The target is a DUF222 domain-containing protein from Actinophytocola, possibly just one domain of it: MSHELSSAELRAITLSDDPTRRYRVDATLEIVVHDLDALRAAARRAFDHGRFRSEQERRAAWAAIENHPDRLLSQAMDFARLTEDIPGIIGQAAQWTVRRSDAA

The starting design is a 68-residue minibinder: SEEEEDEDEIYFKLREAARELLPDIFVTIKLMNVNGLLKYQFSIVSDDEEEAEKAKEKLEKAAEEILA

The binder's second strand pairs backbone to backbone with the target's strand from Ala94 to Val98. Its first helix meets target Arg51 to Arg53, its first strand lies by Ser74 to Phe79, and its second helix reaches Gln95 and Thr97.

Nothing here has been assayed: all structures and binding effects are a model's predictions. Each trial mutates the reference, the best design so far.

## Trial 1

Binder Arg15 forms a salt bridge with target Glu57 but sits near positive Arg53, while binder Glu60 hydrogen-bonds to target Gln95. What do R15Q and E60Y do?

Predicted binding hardly moves, and the reference stays. Both new residues only graze the target, so the old contacts seem dispensable.

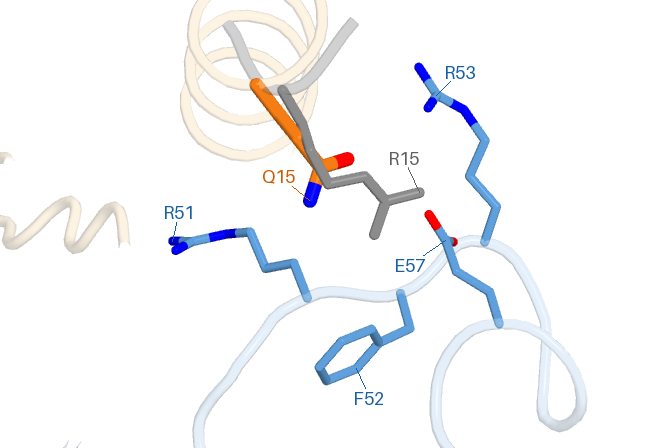
R15Q near target Arg53 and Glu57, with the old side chain gray, the new one orange and target residues blue. Each close-up shows one of several predicted models, with close polar atoms joined by dashes; the text follows the consensus of the predictions, so the two can differ.

## Trial 2

Binder Met32 rests on target Phe79, and binder Lys56 on target Gln95. How do M32D and K56H fare?

The pair is predicted to boost binding and enters the reference. His56 adds hydrogen bonds to target Thr97 and the Trp96 backbone, while Asp32 sits near the target's likewise negative Asp78. The new bonds may help, but neither mutation is tested alone.

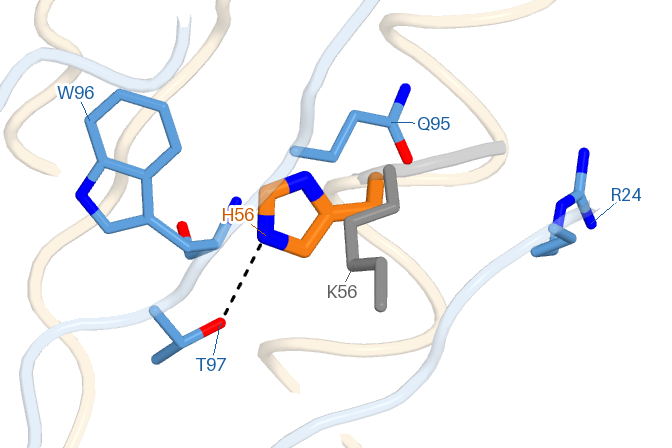
K56H with target Gln95, Trp96 and Thr97.

## Trial 3

What follows from Y11F and K39M, where binder Tyr11 leans on target Arg51 and binder Lys39 touches target Gly91?

Together they are predicted to boost binding, and both are carried forward. Phe11 keeps its contact, while Met39 spreads over target Ala80 and Gly91 to Ala93. An uncharged chain plausibly suits this largely nonpolar patch, though the credit cannot be divided.

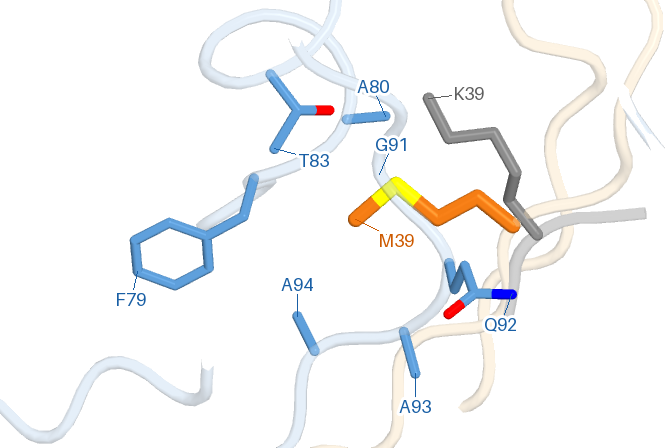
K39M with target Ala80, Gly91, Gln92 and Ala93.

## Trial 4

Binder Phe26, in a loop, lies against target Ile65 and Arg71. What happens with F26V?

It is predicted to diminish binding sharply and is discarded. The model finds no reliable placement for the binder. Valine is probably too short to fill the space the ring covers.

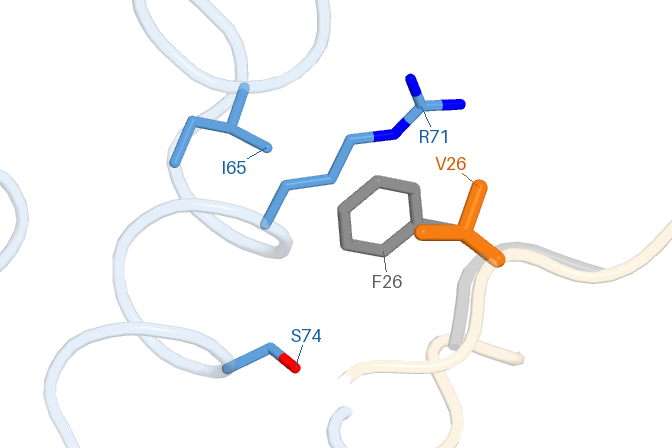
F26V overlaid on the reference pose, with target Ile65 and Arg71.

## Trial 5

Binder Ser43, in the second strand, hydrogen-bonds to target Ser74 and touches Trp96. What does S43G do?

This mutation is predicted to boost binding and joins the reference. Glycine scarcely contacts either residue, but binder Met39 now reaches target Phe79. Removing the side chain may let the surfaces settle together.

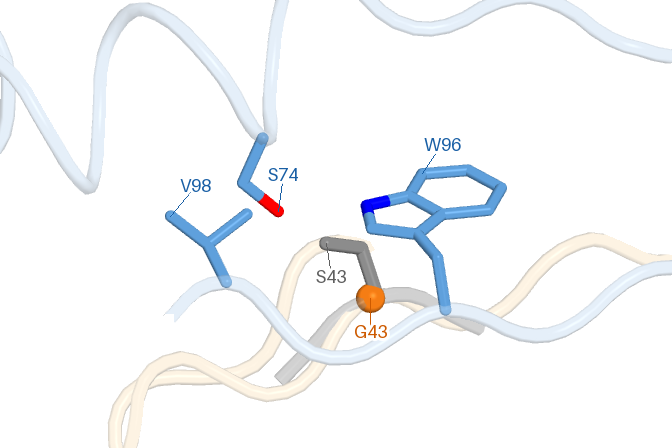
S43G with target Ser74, Trp96 and Val98.

## Trial 6

Binder Tyr40 pairs with the target's backbone and touches Ala93; binder His56 bonds to target Trp96 and Thr97. How do Y40R and H56I compare?

Binding is predicted to stay level, so neither is kept. Arg40 preserves the pairing. Ile56 loses the hydrogen bonds, but binder Glu60 gains one to target Gln95, perhaps compensating.

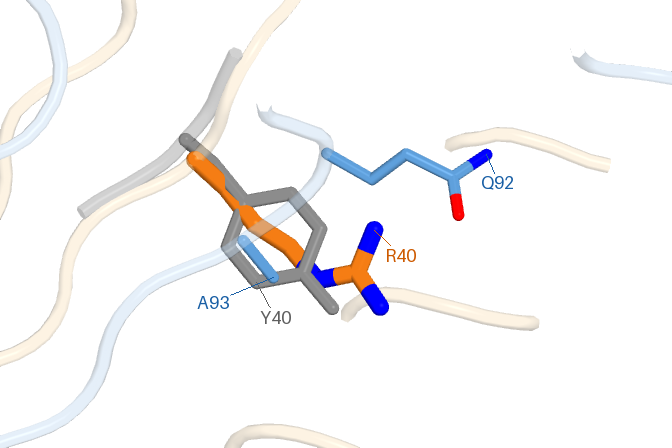
Y40R with target Gln92 and Ala93.

## Trial 7

Binder Glu16, in the first helix, has no lasting target contact. What is the effect of E16T?

The model predicts essentially none, and the reference stands. Threonine makes no lasting contact either.

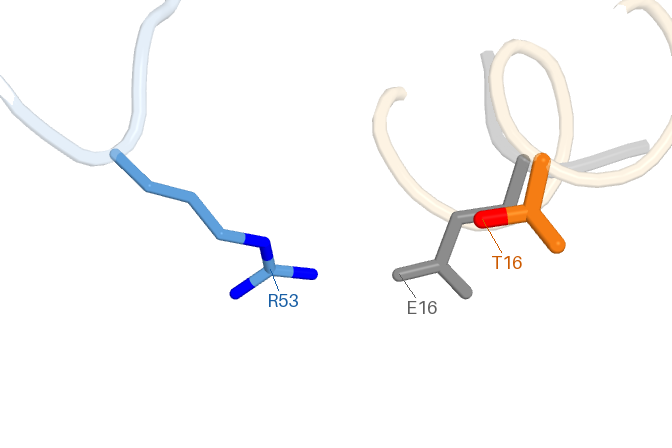
E16T with target Arg53.

## Trial 8

Binder Asp8 forms a salt bridge with target Arg51, and binder Phe42 pairs through its backbone with target Ala94 and Trp96. What comes of D8Q with F42Y?

The combination is predicted to diminish binding greatly and is dropped. No dependable complex emerges. Either the lost charge or the added hydroxyl could be responsible.

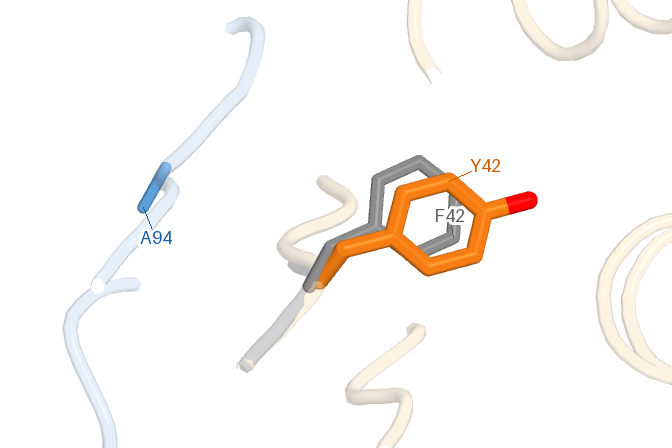
F42Y overlaid on the reference pose, with target Ala94.

## Trial 9

Binder Val34 touches target Ala80 and Glu84. Binder Gln41 hydrogen-bonds to target Asp78 and the Phe79 backbone, nestling against Phe79, Ala94 and Trp96. What do V34H and Q41K do?

They are predicted to diminish binding severely, and the reference stays. His34 loses touch with the target. Lys41 gains a salt bridge to target Asp78 but gives up Phe79. The lost packing may outweigh the charge pair, though either mutation could dominate.

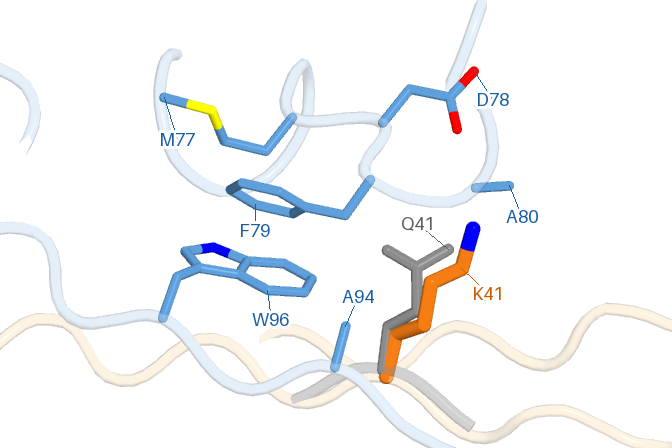
Q41K with target Asp78, Phe79, Ala94 and Trp96.

## Trial 10

How does L37V fare, given that binder Leu37 sits against target Leu10, Arg11 and Thr14?

Predicted binding is about the same, so leucine stays. Valine keeps those contacts and adds target Ile90, suggesting that a smaller hydrophobic group suffices.

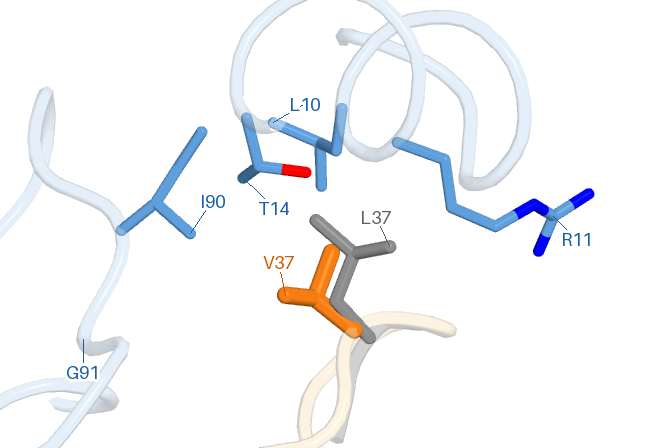
L37V with target Leu10, Arg11, Thr14 and Ile90.

## Trial 11

Binder Phe42 holds target Ala94 and Trp96 through its backbone. What about F42L alone?

It is predicted to leave binding unchanged and is not adopted. Leucine makes the same backbone bonds, so the ring appears unnecessary.

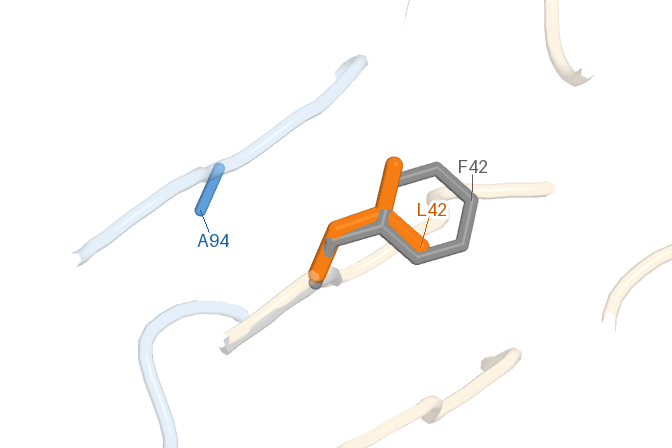
F42L with target Ala94.

## Trial 12

Binder Asp47, in a loop, bonds to the backbone of target Arg100 and touches Ala103. What does D47E change?

Little is predicted to change, and the reference holds. Glutamate keeps the bond and reaches target Arg99 but approaches negative Asp70, effects that may cancel.

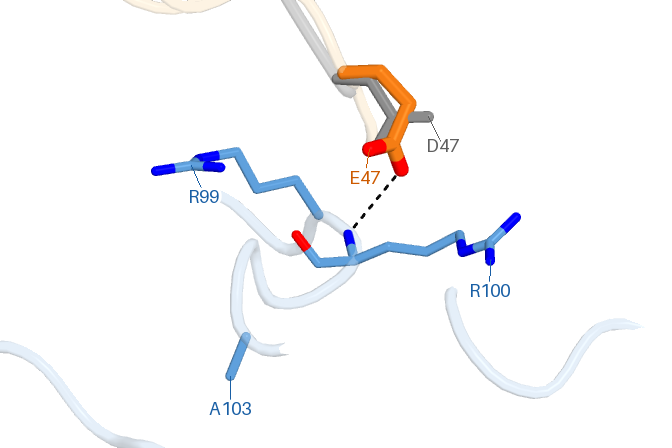
D47E with target Arg99, Arg100 and Ala103.

## Trial 13

Binder Asp32 touches target Ala80 near Asp78, and binder Ser46 pairs with the backbone of target Val98. What results from D32M and S46A?

The two are predicted to diminish binding greatly and are set aside. Both keep their packing or pairing, and the like-charge encounter disappears. Elsewhere, binder Leu31 loses a bond to target Arg51, but the contacts do not explain so large a drop.

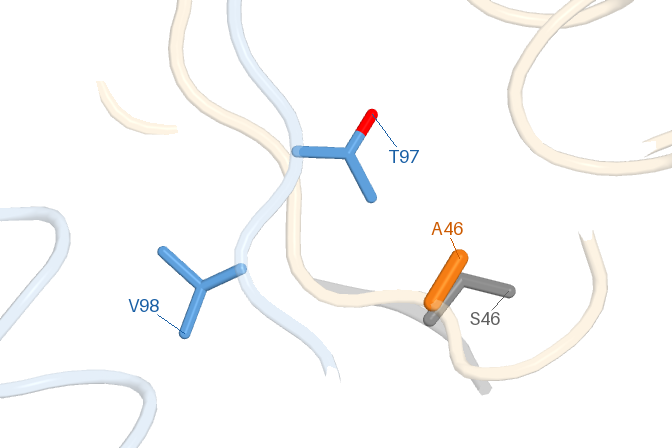
S46A with target Thr97 and Val98.

## Trial 14

Binder Lys30 bonds to the backbone of target Gln75 and Met77, and binder Glu60 forms a salt bridge with target Arg24. How do K30A and E60A turn out?

No real shift in binding is predicted, and neither is retained. The alanines make no lasting contact, so these polar links probably add little over bonding to water.

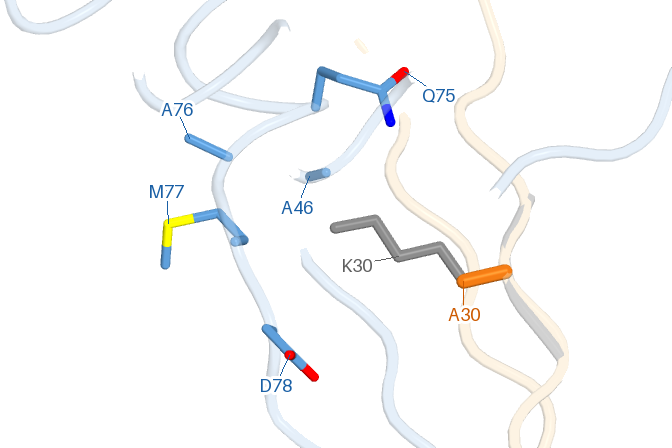
K30A with target Gln75, Ala76 and Met77.

## Trial 15

Binder Leu37 meets target Leu10, Arg11 and Thr14, while binder Phe42 pairs with the target strand. What do L37I and F42D do?

This pair is predicted to diminish binding drastically and is discarded. The binder cannot be placed with confidence. Since valine is tolerated at 37, suspicion falls on aspartate, which is charged and favors strands poorly, but it is not tested alone.

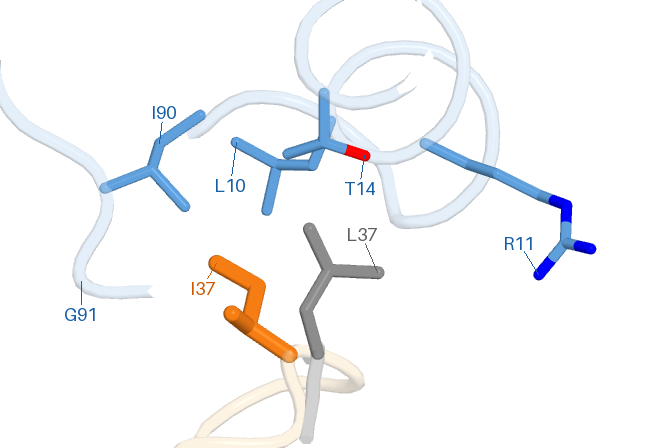
L37I overlaid on the reference pose, with target Leu10, Arg11 and Thr14.

## Trial 16

Binder Phe11 lies against target Arg51. What happens with F11Q?

Binding is predicted to hold steady, and phenylalanine stays. Gln11 bonds to the backbone of target Arg51, and neighboring salt bridges rearrange, apparently an even trade.

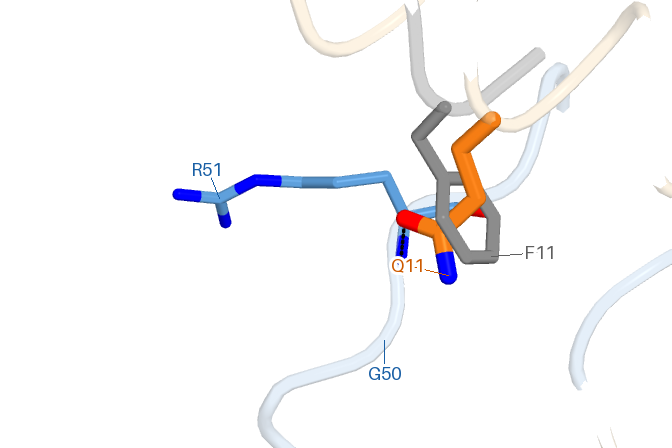
F11Q with target Gly50 and Arg51.

## Trial 17

Binder Ile44 pairs with the backbone of target Trp96 and Val98. How does I44W fare?

It is predicted to diminish binding and is not kept. Tryptophan maintains the pairing and touches target Gln95 and Thr97, while binder His56 loses target Trp96. The bulky ring probably crowds its neighbors.

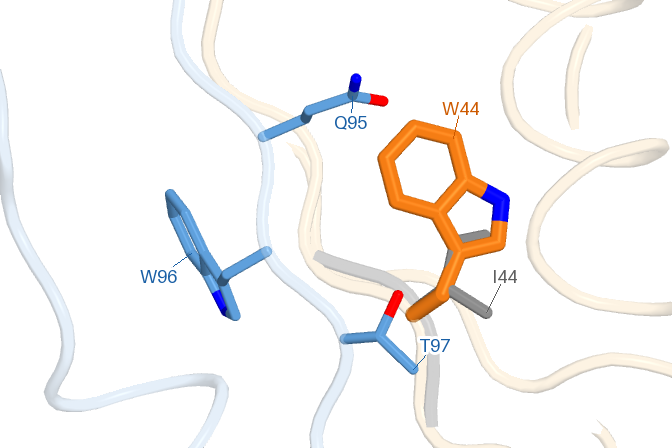
I44W with target Gln95, Trp96 and Thr97.

## Trial 18

Binder Asn35 only brushes target Leu10 and Ile89, whereas binder Val45 rests on target Asp70 and Arg71. What follows from N35I and V45Y?

They are predicted to diminish binding steeply, and the reference stays. No trustworthy pose is found. Tyrosine may not fit against the target helix, or isoleucine may strain the binder's loop.

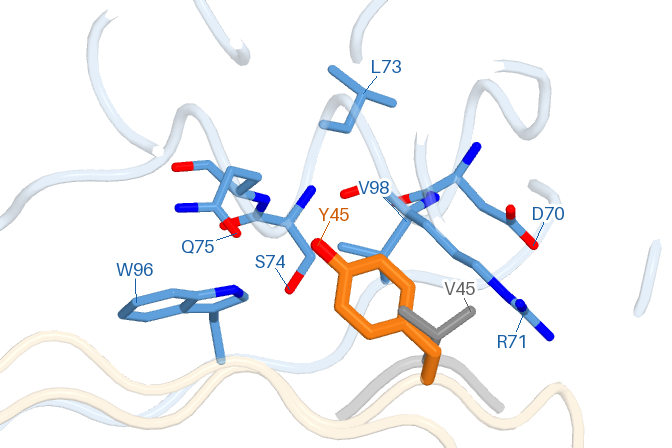
V45Y overlaid on the reference pose, with target Asp70, Arg71 and Ser74.

## Trial 19

Binder Gly43 makes only slight contact with target Ser74 and Trp96. What does G43I do?

The mutation is predicted to diminish binding, so glycine stays. Isoleucine touches target Ser74, Phe79 and Trp96, but binder Thr28, Asp32 and Val34 lose contacts. With serine also trailing glycine, a side chain here likely wedges the surfaces apart.

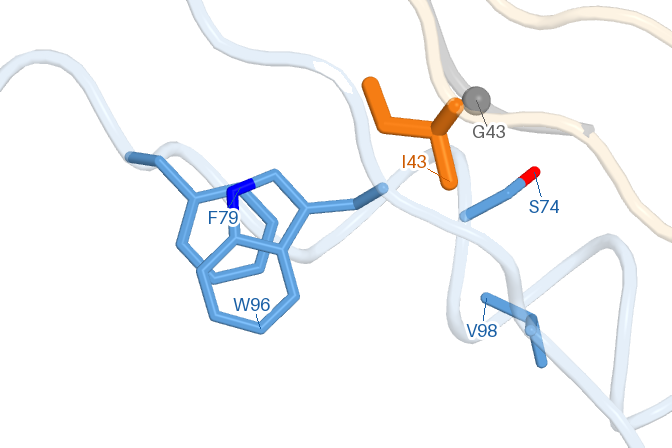
G43I with target Ser74, Phe79 and Trp96.

## The resulting design

The best design comes from trial 5 and carries Y11F, M32D, K39M, S43G and K56H. Its interface is confidently modelled, and these mutations together are predicted to boost binding greatly over the start.

Final sequence: SEEEEDEDEIFFKLREAARELLPDIFVTIKLDNVNGLLMYQFGIVSDDEEEAEKAHEKLEKAAEEILA

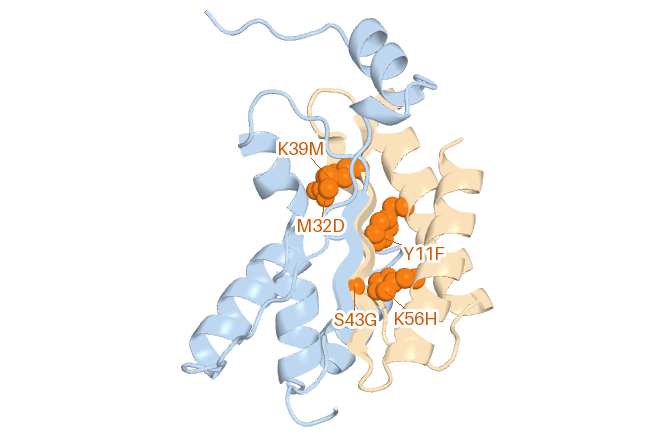
The final complex, with the target pale blue, the binder pale orange and mutated side chains as orange spheres.

The predictions favor a binder strand that pairs with target Gln92 to Val98 through binder positions 40, 42, 44 and 46. The clearest preferences are a large ring at binder 26, against target Ile65 and Arg71, and glycine at 43, opposite target Ser74 and Trp96. Hydrophobic side chains suit binder 37 and 42, and tryptophan is best avoided at 44.

Evidence from paired mutations is less certain. It favors binder Met39 on the patch around target Ala80, Asp32 with His56, and keeping Asp8, Val34, Asn35, Gln41, Val45 and Ser46. It also cautions against tyrosine or aspartate at 42. Binder positions 11, 15, 16, 30, 47 and 60 look more forgiving. Overall, the predictions reward a close fit along the paired strand more than extra bulk or additional salt bridges.